# Designing a minibinder against HypA

The target is the hydrogenase maturation factor HypA from the Terrabacteria group.

Target sequence: MHEMALVRSIMEVVIEEAEAAGAAEVTAVHLEVGEGRDIVIDLFESLFQFLARGSVAENARVVISAVPYRVRCNRCGEEFHLDFKDRLSQTCLGCGADRDYTLISGNELCINKIEAIPRTW

Starting binder sequence: PVFAAPPKDPSGKREPRMVAVIDLLSPARVIDVVLWDADGREYRYRTNRRLYLRYFRALNRAARRVSREELWRRALRLARRMHEEWLRQQ

Predicted complex (target, then binder):
């Protein structure tokens, strides 16, 4: 499952950054995941906690912001959301151009921020 | 939510709390130190990792020798000084 490899990579960064900041516990991880990644987001928190067992992040909640798959038509400049799974939605609503667009957003896979309880507490 | 003030206990008080929010989008790896007092008032101070570690290492060493209320008051003073130094670097 390719989600496992992605989640493991994210978990390793989270733990490294949290430990470097002197955290005793990670309480939340905030991610942006683009719709174009075609990832089963519902699995992320369970997989993250499973892989993070025994670490400062083992009980972290994973908060995911889905980033819409948005494009700009190369012909007319109209910006719109595209359902890349629906073949019938690949046409510019402004001018009728077929599959002639540039991606604005939707391929994100990034860690925005980590919330942590410092060791002091 | 992790960002919310701690809940009130039966006496109507909240336990004072501090959280570090490590921003990984910023090139400078900004850290926001967020504190809540017993009334639920929020104090938020921006810094970077270097300043955060420098100021809060000393506090961590003292943590076992003082009450949690005194620890929180010290954390607030340090967060303010740390933030003022961070601003001078901008």
């Amino acid at each position: 499952m390719h989600e496992m490899a992605l989640v493991r990579s994210i978990m390793e960064v989270v733990i490294e950054e949290a430990e470097a900041a002197g955290a005793a516990e990670v309480t939340a991880v905030h991610l942006e995941v683009g719709e174009g990644r075609d990832i089963v987001i519902d699995l992320f928190e369970s997989l993250f906690q499973f892989l993070a067992r025994g670490s400062v992040a083992e009980n972290a909640r994973v908060v995911i912001s889905a980033v819409p798959y948005r494009v700009r038509c190369n012909r007319c400049g109209e910006e719109f959301h595209l359902d890349f799974k629906d073949r019938l939605s690949q046409t510019c609503l402004g001018c009728g151009a077929d599959r002639d667009y540039t991606l604005i957003s939707g391929n994100e896979l990034c860690i925005n921020k980590i919330e942590a309880i410092p060791r002091t507490w | 939510p992790v960002f919310a003030a701690p809940p009130k206990d039966p006496s109507g008080k909240r336990e004072p709390r501090m959280v570090a929010v490590i921003d990984l989008l910023s090139p400078a790896r900004v850290i926001d130190v967020v504190l809540w007092d017993a009334d639920g008032r929020e104090y938020r101070y921006r810094t970077n990792r270097r300043l955060y570690l420098r100021y809060f290492r000393a506090l961590n060493r003292a943590a076992r020798r003082v009450s949690r209320e005194e620890l929180w008051r010290r954390a607030l003073r340090l967060a303010r000084r740390m933030h003022e130094e961070w601003l001078r670097q901008q």

All structures and binding outcomes here are computed predictions, not measurements.

## 1. L24N

What effect does L24N have on binding to the target?

Prediction: Unfavourable; binding suffers.

The binder's loop residue Leu24 rests against target Glu17, Ile111 and Ile114. Asparagine keeps the backbone hydrogen bond to target Asn112 but gives up that packing, and the neighbouring binder Leu25 loses its own backbone bond. A polar amide is probably a poor partner for the greasy isoleucines. The starting design remains the incumbent.

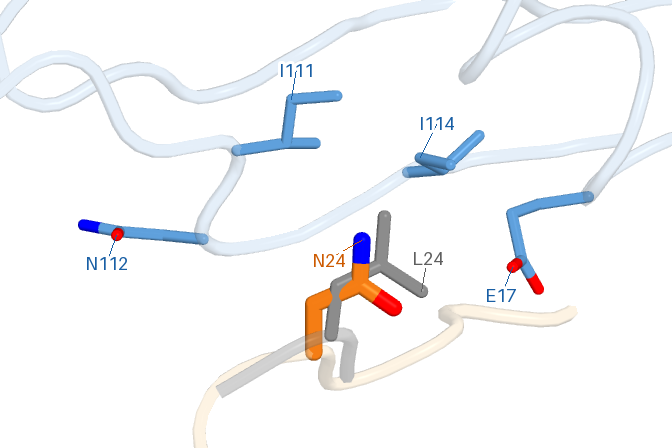
L24N beside target Glu17, Ile111, Asn112 and Ile114, with the old side chain gray, the new one orange and target residues blue. These views use one predicted model apiece and draw its polar contacts as dashes; the text follows the consensus of the predictions, so the two can differ.

## 2. V21E+R29K

Is binding lower or higher after V21E+R29K?

Prediction: Lower, so neither change is kept.

In the incumbent, Val21 on the binder's first strand lies against target Lys113 and Glu115, while binder loop residue Arg29 forms a salt bridge with target Glu17. The new design cannot be placed reliably, so its contacts are unknown. Glutamate might be repelled by Glu115, and lysine might bridge less well, but neither change can be blamed individually.

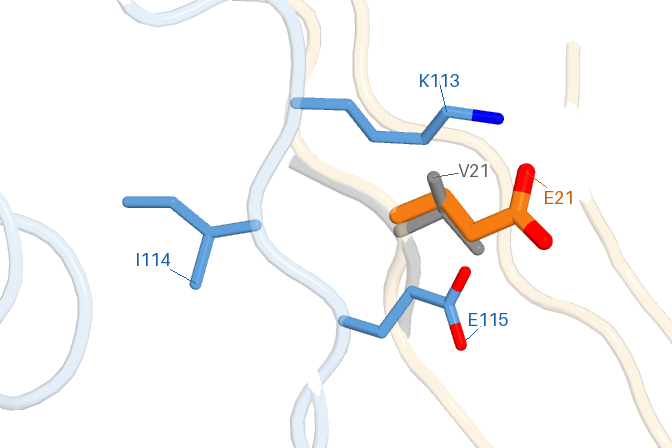
V21E beside target Lys113, Ile114 and Glu115.

## 3. F3D

F3D: keep or toss, binding-wise?

Prediction: Keep; binding improves.

Phe3, in a loop near the binder's N-terminus, only grazes target Glu115, and aspartate makes no consistent target contact in this design. The contacts do not explain the gain. F3D joins the incumbent.

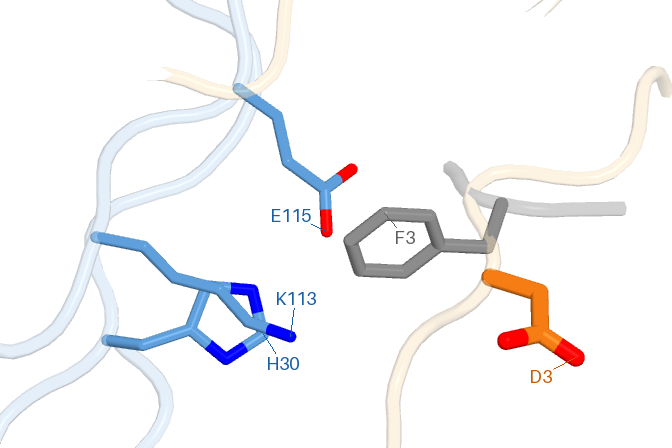
F3D with target His30, Lys113 and Glu115.

## 4. D23E

Does D23E leave binding unchanged?

Prediction: No, binding goes down.

At this position on the binder's first strand, either acid merely brushes target Asn112 and Lys113. Binder Leu25 and Phe56 gain some packing, but Leu25 loses its backbone hydrogen bond to Asn112. The longer side chain may disturb the adjoining backbone pairing. The incumbent stands.

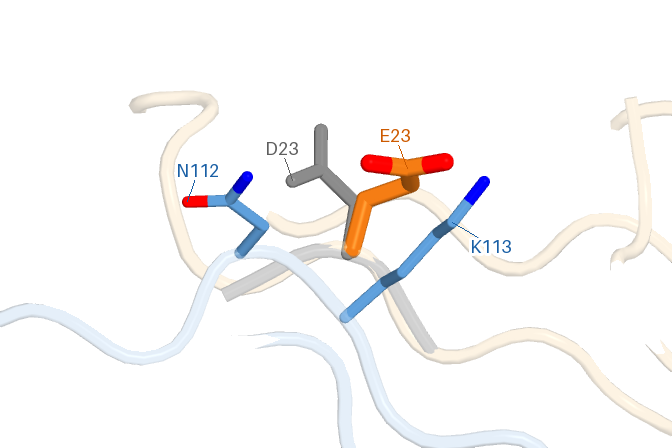
D23E beside target Asn112 and Lys113.

## 5. L71N

How would you characterise the effect of L71N on binding?

Prediction: Unfavourable; binding weakens.

Leu71, on the binder's second helix, leans on target Thr120. Asparagine trades this packing for a hydrogen bond to the Thr120 backbone, and binder Asp3 ends up near the like charge of target Glu115. The new bond probably cannot repay the loss of nonpolar contact and the cost of stripping water from an amide. Leu71 stays.

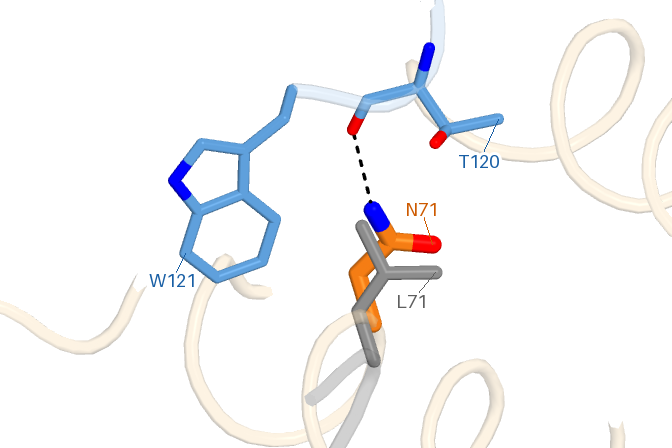
L71N beside target Thr120 and Trp121.

## 6. D23N

Does D23N make binding lower or higher?

Prediction: Higher.

Like aspartate, asparagine at this strand position only skims target Asn112 and Lys113. The new contacts appear on the binder's first helix, where Phe56 meets target Pro118 and Leu59 meets target Trp121. Removing the charge without lengthening the side chain may let the binder settle better, though the local contacts offer no explanation. The incumbent now carries F3D+D23N.

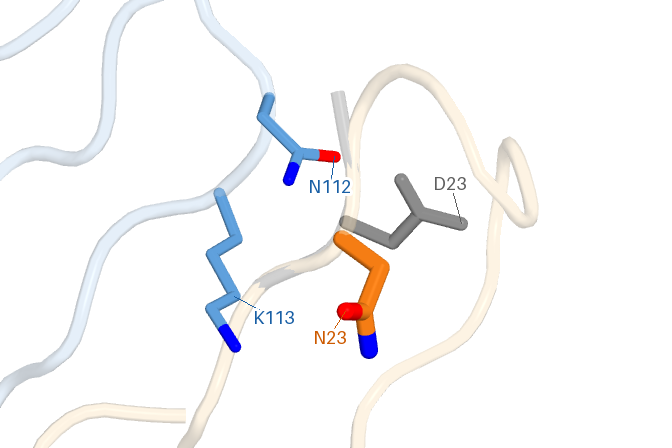
D23N beside target Asn112 and Lys113.

## 7. N23Q+L25F

For binding, is N23Q+L25F one to keep or toss?

Prediction: Toss; binding is far worse.

Binder Gln23 now reaches target Lys113. In the adjoining binder loop, Phe25 spreads over target Glu32, Cys110 and Asn112, but lacks the backbone hydrogen bond that Leu25 makes to Asn112. The helix contacts gained with D23N also disappear. Extra bulk may pry the paired backbones apart, although the share of each change is unknown.

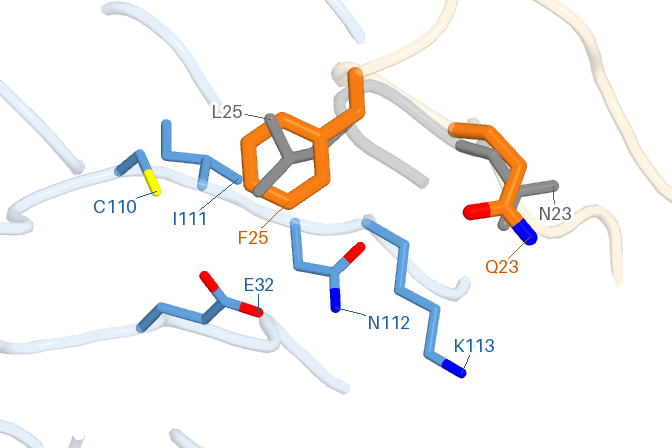
N23Q+L25F beside target Glu32, Cys110, Asn112 and Lys113.

## 8. A20P

Is binding the same after A20P?

Prediction: No, it falls sharply.

Ala20 on the binder's first strand makes a backbone hydrogen bond with target Ala116. With proline there, no trustworthy bound arrangement emerges. Proline has no backbone NH to donate and its ring restricts the chain, so it plausibly breaks the strand pairing. The incumbent keeps alanine.

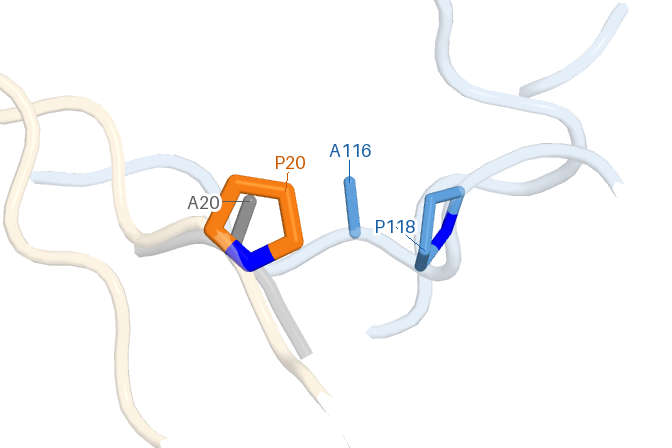
A20P beside target Ala116 and Pro118.

## 9. L25N

What is the effect of L25N on binding?

Prediction: Unfavourable; binding declines.

Asparagine in this binder loop preserves leucine's backbone bond and packing with target Asn112, and adds another hydrogen bond to it. Binder Arg29 and Arg49 also gain salt bridges to target Glu17, while binder Phe56 loses contact with target Pro118. These contacts do not clearly explain the decline, a reminder that added polar bonds need not help. The change is dropped.

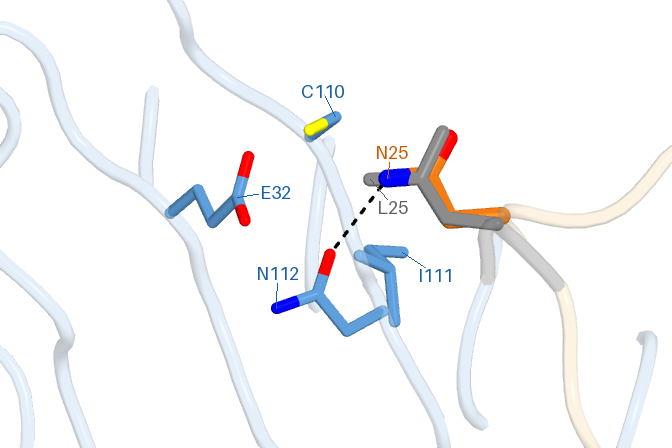
L25N beside target Glu32, Cys110, Ile111 and Asn112.

## 10. F56T

Is binding lower or higher with F56T?

Prediction: Lower.

Phe56 extends from the binder's first helix to target Gly22, Pro118 and Arg119. Threonine manages only a glancing contact with target Thr120, and binder Leu25 loses its backbone bond to target Asn112. Threonine is probably too short and polar to cover this patch, and its branching near the backbone suits helices poorly. The incumbent is unchanged.

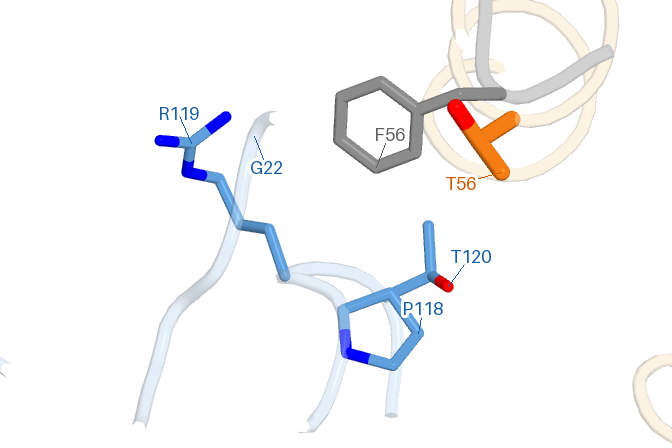
F56T beside target Gly22, Pro118, Arg119 and Thr120.

## 11. I22W

I22W: keep or toss?

Prediction: Toss; binding worsens greatly.

Ile22 on the binder's first strand touches target Ala21 and forms a backbone hydrogen bond with target Ile114. Tryptophan retains both and adds packing against target Ile114 and Ala116. However, binder Leu24, Arg49 and Phe56 lose their packing with target Glu17, Ala20 and Pro118, respectively. The large ring may act as a wedge, making contacts of its own while displacing its neighbours.

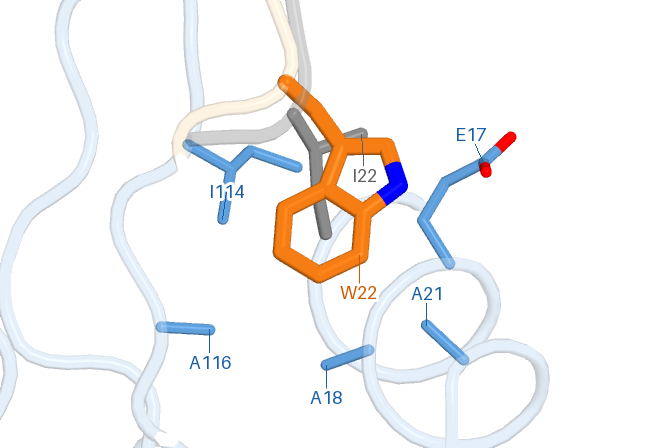
I22W beside target Glu17, Ala18, Ala21, Ile114 and Ala116.

## 12. F56L+N60E

Does F56L+N60E leave binding unchanged?

Prediction: No, binding goes up.

Both changes lie on the binder's first helix. Leu56 holds on to target Pro118 but gives up phenylalanine's contacts with target Gly22 and Arg119. Glu60 scarcely reaches target Thr120, with which Asn60 packs and hydrogen-bonds. Elsewhere, binder Leu25 gains contact with target Cys110, and binder Arg29 forms a salt bridge with target Glu17.

The local contacts shrink, so they do not explain the gain. Leucine may preserve the useful nonpolar contact while letting the binder sit better, but neither change is tested alone. Both enter the incumbent.

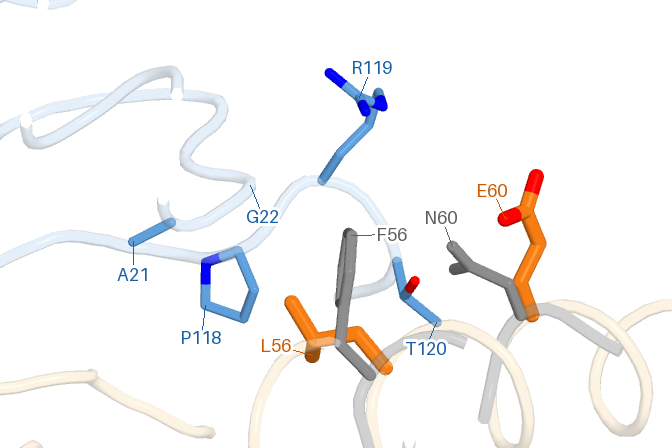
F56L+N60E beside target Gly22, Pro118, Arg119 and Thr120.

## 13. A20M

How does A20M affect binding?

Prediction: Unfavourably; binding suffers.

Methionine keeps this binder strand position's backbone bond to target Ala116 and adds packing against target Ala21, Ala23, Ala116 and Pro118. Next door, binder Val19 loses contact with target Glu115. The space probably suits a small side chain, with a long one straining the fit despite touching more of the target. Alanine stays.

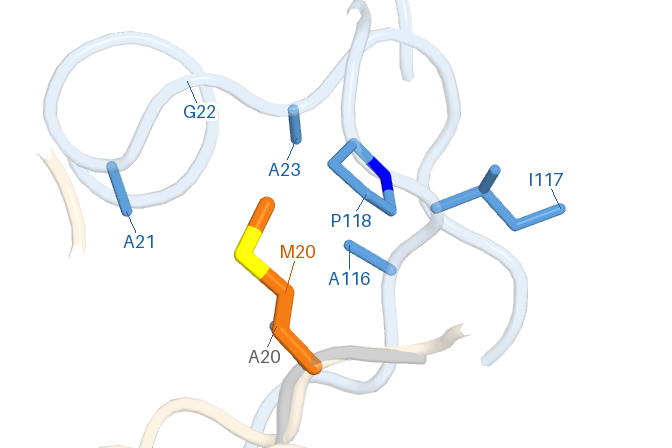
A20M beside target Ala21, Ala23, Ala116 and Pro118.

## 14. L71F

After L71F, is binding lower or higher?

Prediction: Neither; essentially the same.

In the incumbent, Leu71 on the second helix sits against target Trp121. Phenylalanine touches both Trp121 and target Thr120, and binder Leu35 also reaches Trp121. Together with L71N, this suggests that nonpolar character matters more here than exact shape. The incumbent retains leucine.

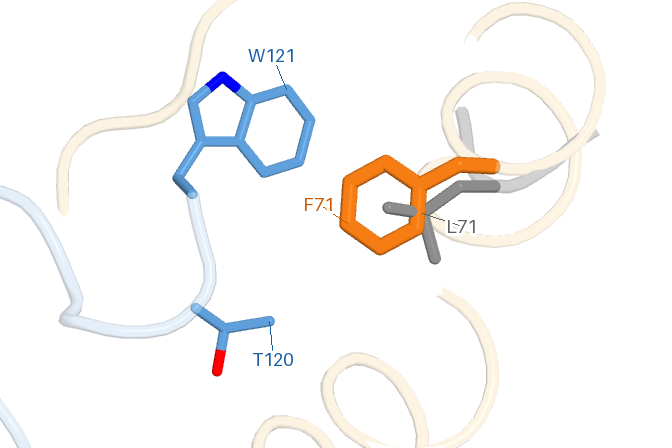
L71F beside target Thr120 and Trp121.

## 15. L25S

L25S: keep or toss, as far as binding goes?

Prediction: Either. Binding is about the same.

Serine in this binder loop sheds leucine's contacts with target Glu32 and Cys110, but maintains the packing and backbone bond with target Asn112. The wider packing therefore seems dispensable. Because serine is tolerated, polarity alone cannot explain the L25N result. Leu25 remains in the incumbent.

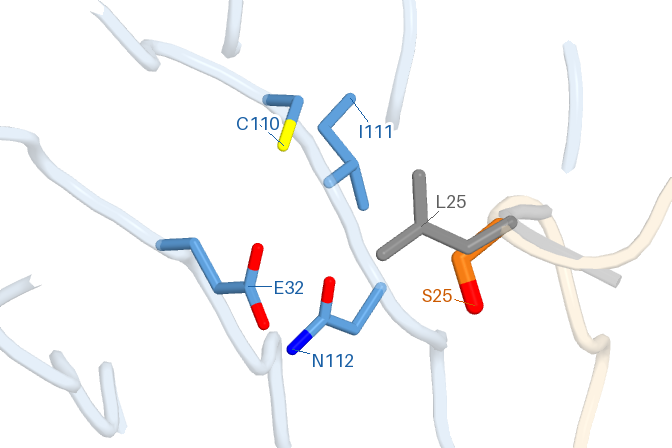
L25S beside target Glu32, Cys110, Ile111 and Asn112.

## 16. V19M

Does binding stay the same with V19M?

Prediction: Yes, essentially unchanged.

Valine and methionine both rest against target Glu115 from the binder's first strand. The longer side chain finds no new partner, which may be why it makes little difference. The incumbent keeps Val19.

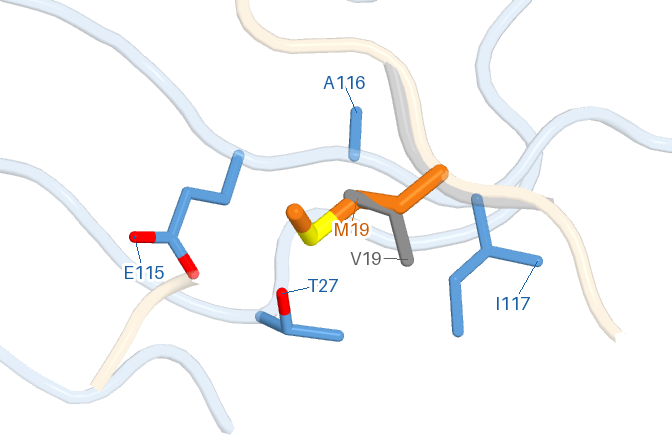
V19M beside target Thr27, Glu115, Ala116 and Ile117.

## The best design

The best design overall is design 12, which carries F3D+D23N+F56L+N60E. It is predicted to bind far better than the start, and its interface is modelled with confidence.

Final sequence: PVDAAPPKDPSGKREPRMVAVINLLSPARVIDVVLWDADGREYRYRTNRRLYLRYLRALERAARRVSREELWRRALRLARRMHEEWLRQQ

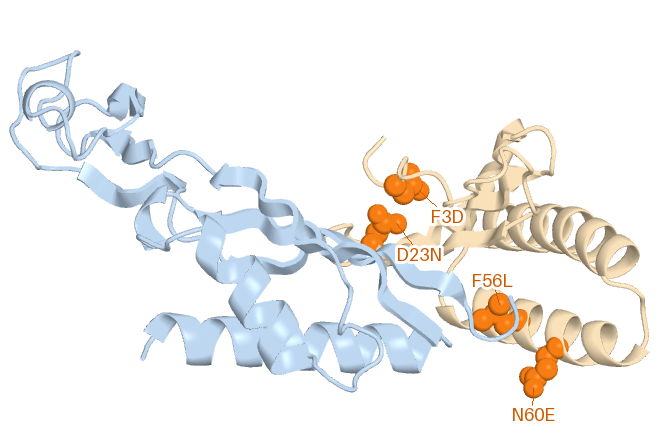
The final complex, with the target pale blue, the binder pale orange and side chains that differ from the start as orange spheres.

## What HypA wants from a binder

The predictions favour a binder that pairs with the target's strand, with backbone hydrogen bonds from binder Ala20 to target Ala116, binder Ile22 to target Ile114, and binder Leu24 and Leu25 to target Asn112. Along this stretch of the binder, they prefer small alanine at 20, a mid-sized nonpolar residue at 22, short, neutral asparagine at 23 and leucine at 24. Position 19 accepts valine or methionine, and 25 accepts leucine or serine. Binder Val21, against target Lys113, and binder Arg29, bridging to target Glu17, look worth retaining, though they are only changed together.

The predictions also favour nonpolar cover for target Pro118 and Trp121, supplied by binder Met18, Leu56, Leu71, Trp72 and Ala75. Leucine at binder position 56 is favoured in combination with Glu60, and either leucine or phenylalanine serves at 71. Aspartate is preferred to phenylalanine at 3, for no clear structural reason.

On the binder, the predictions argue against proline or methionine at 20, tryptophan at 22, an acid at 23, asparagine at 24, 25 or 71, threonine at 56, and the pairs V21E+R29K and N23Q+L25F. Added contacts alone are a poor guide, especially when they come at the expense of backbone pairing or neighbouring packing.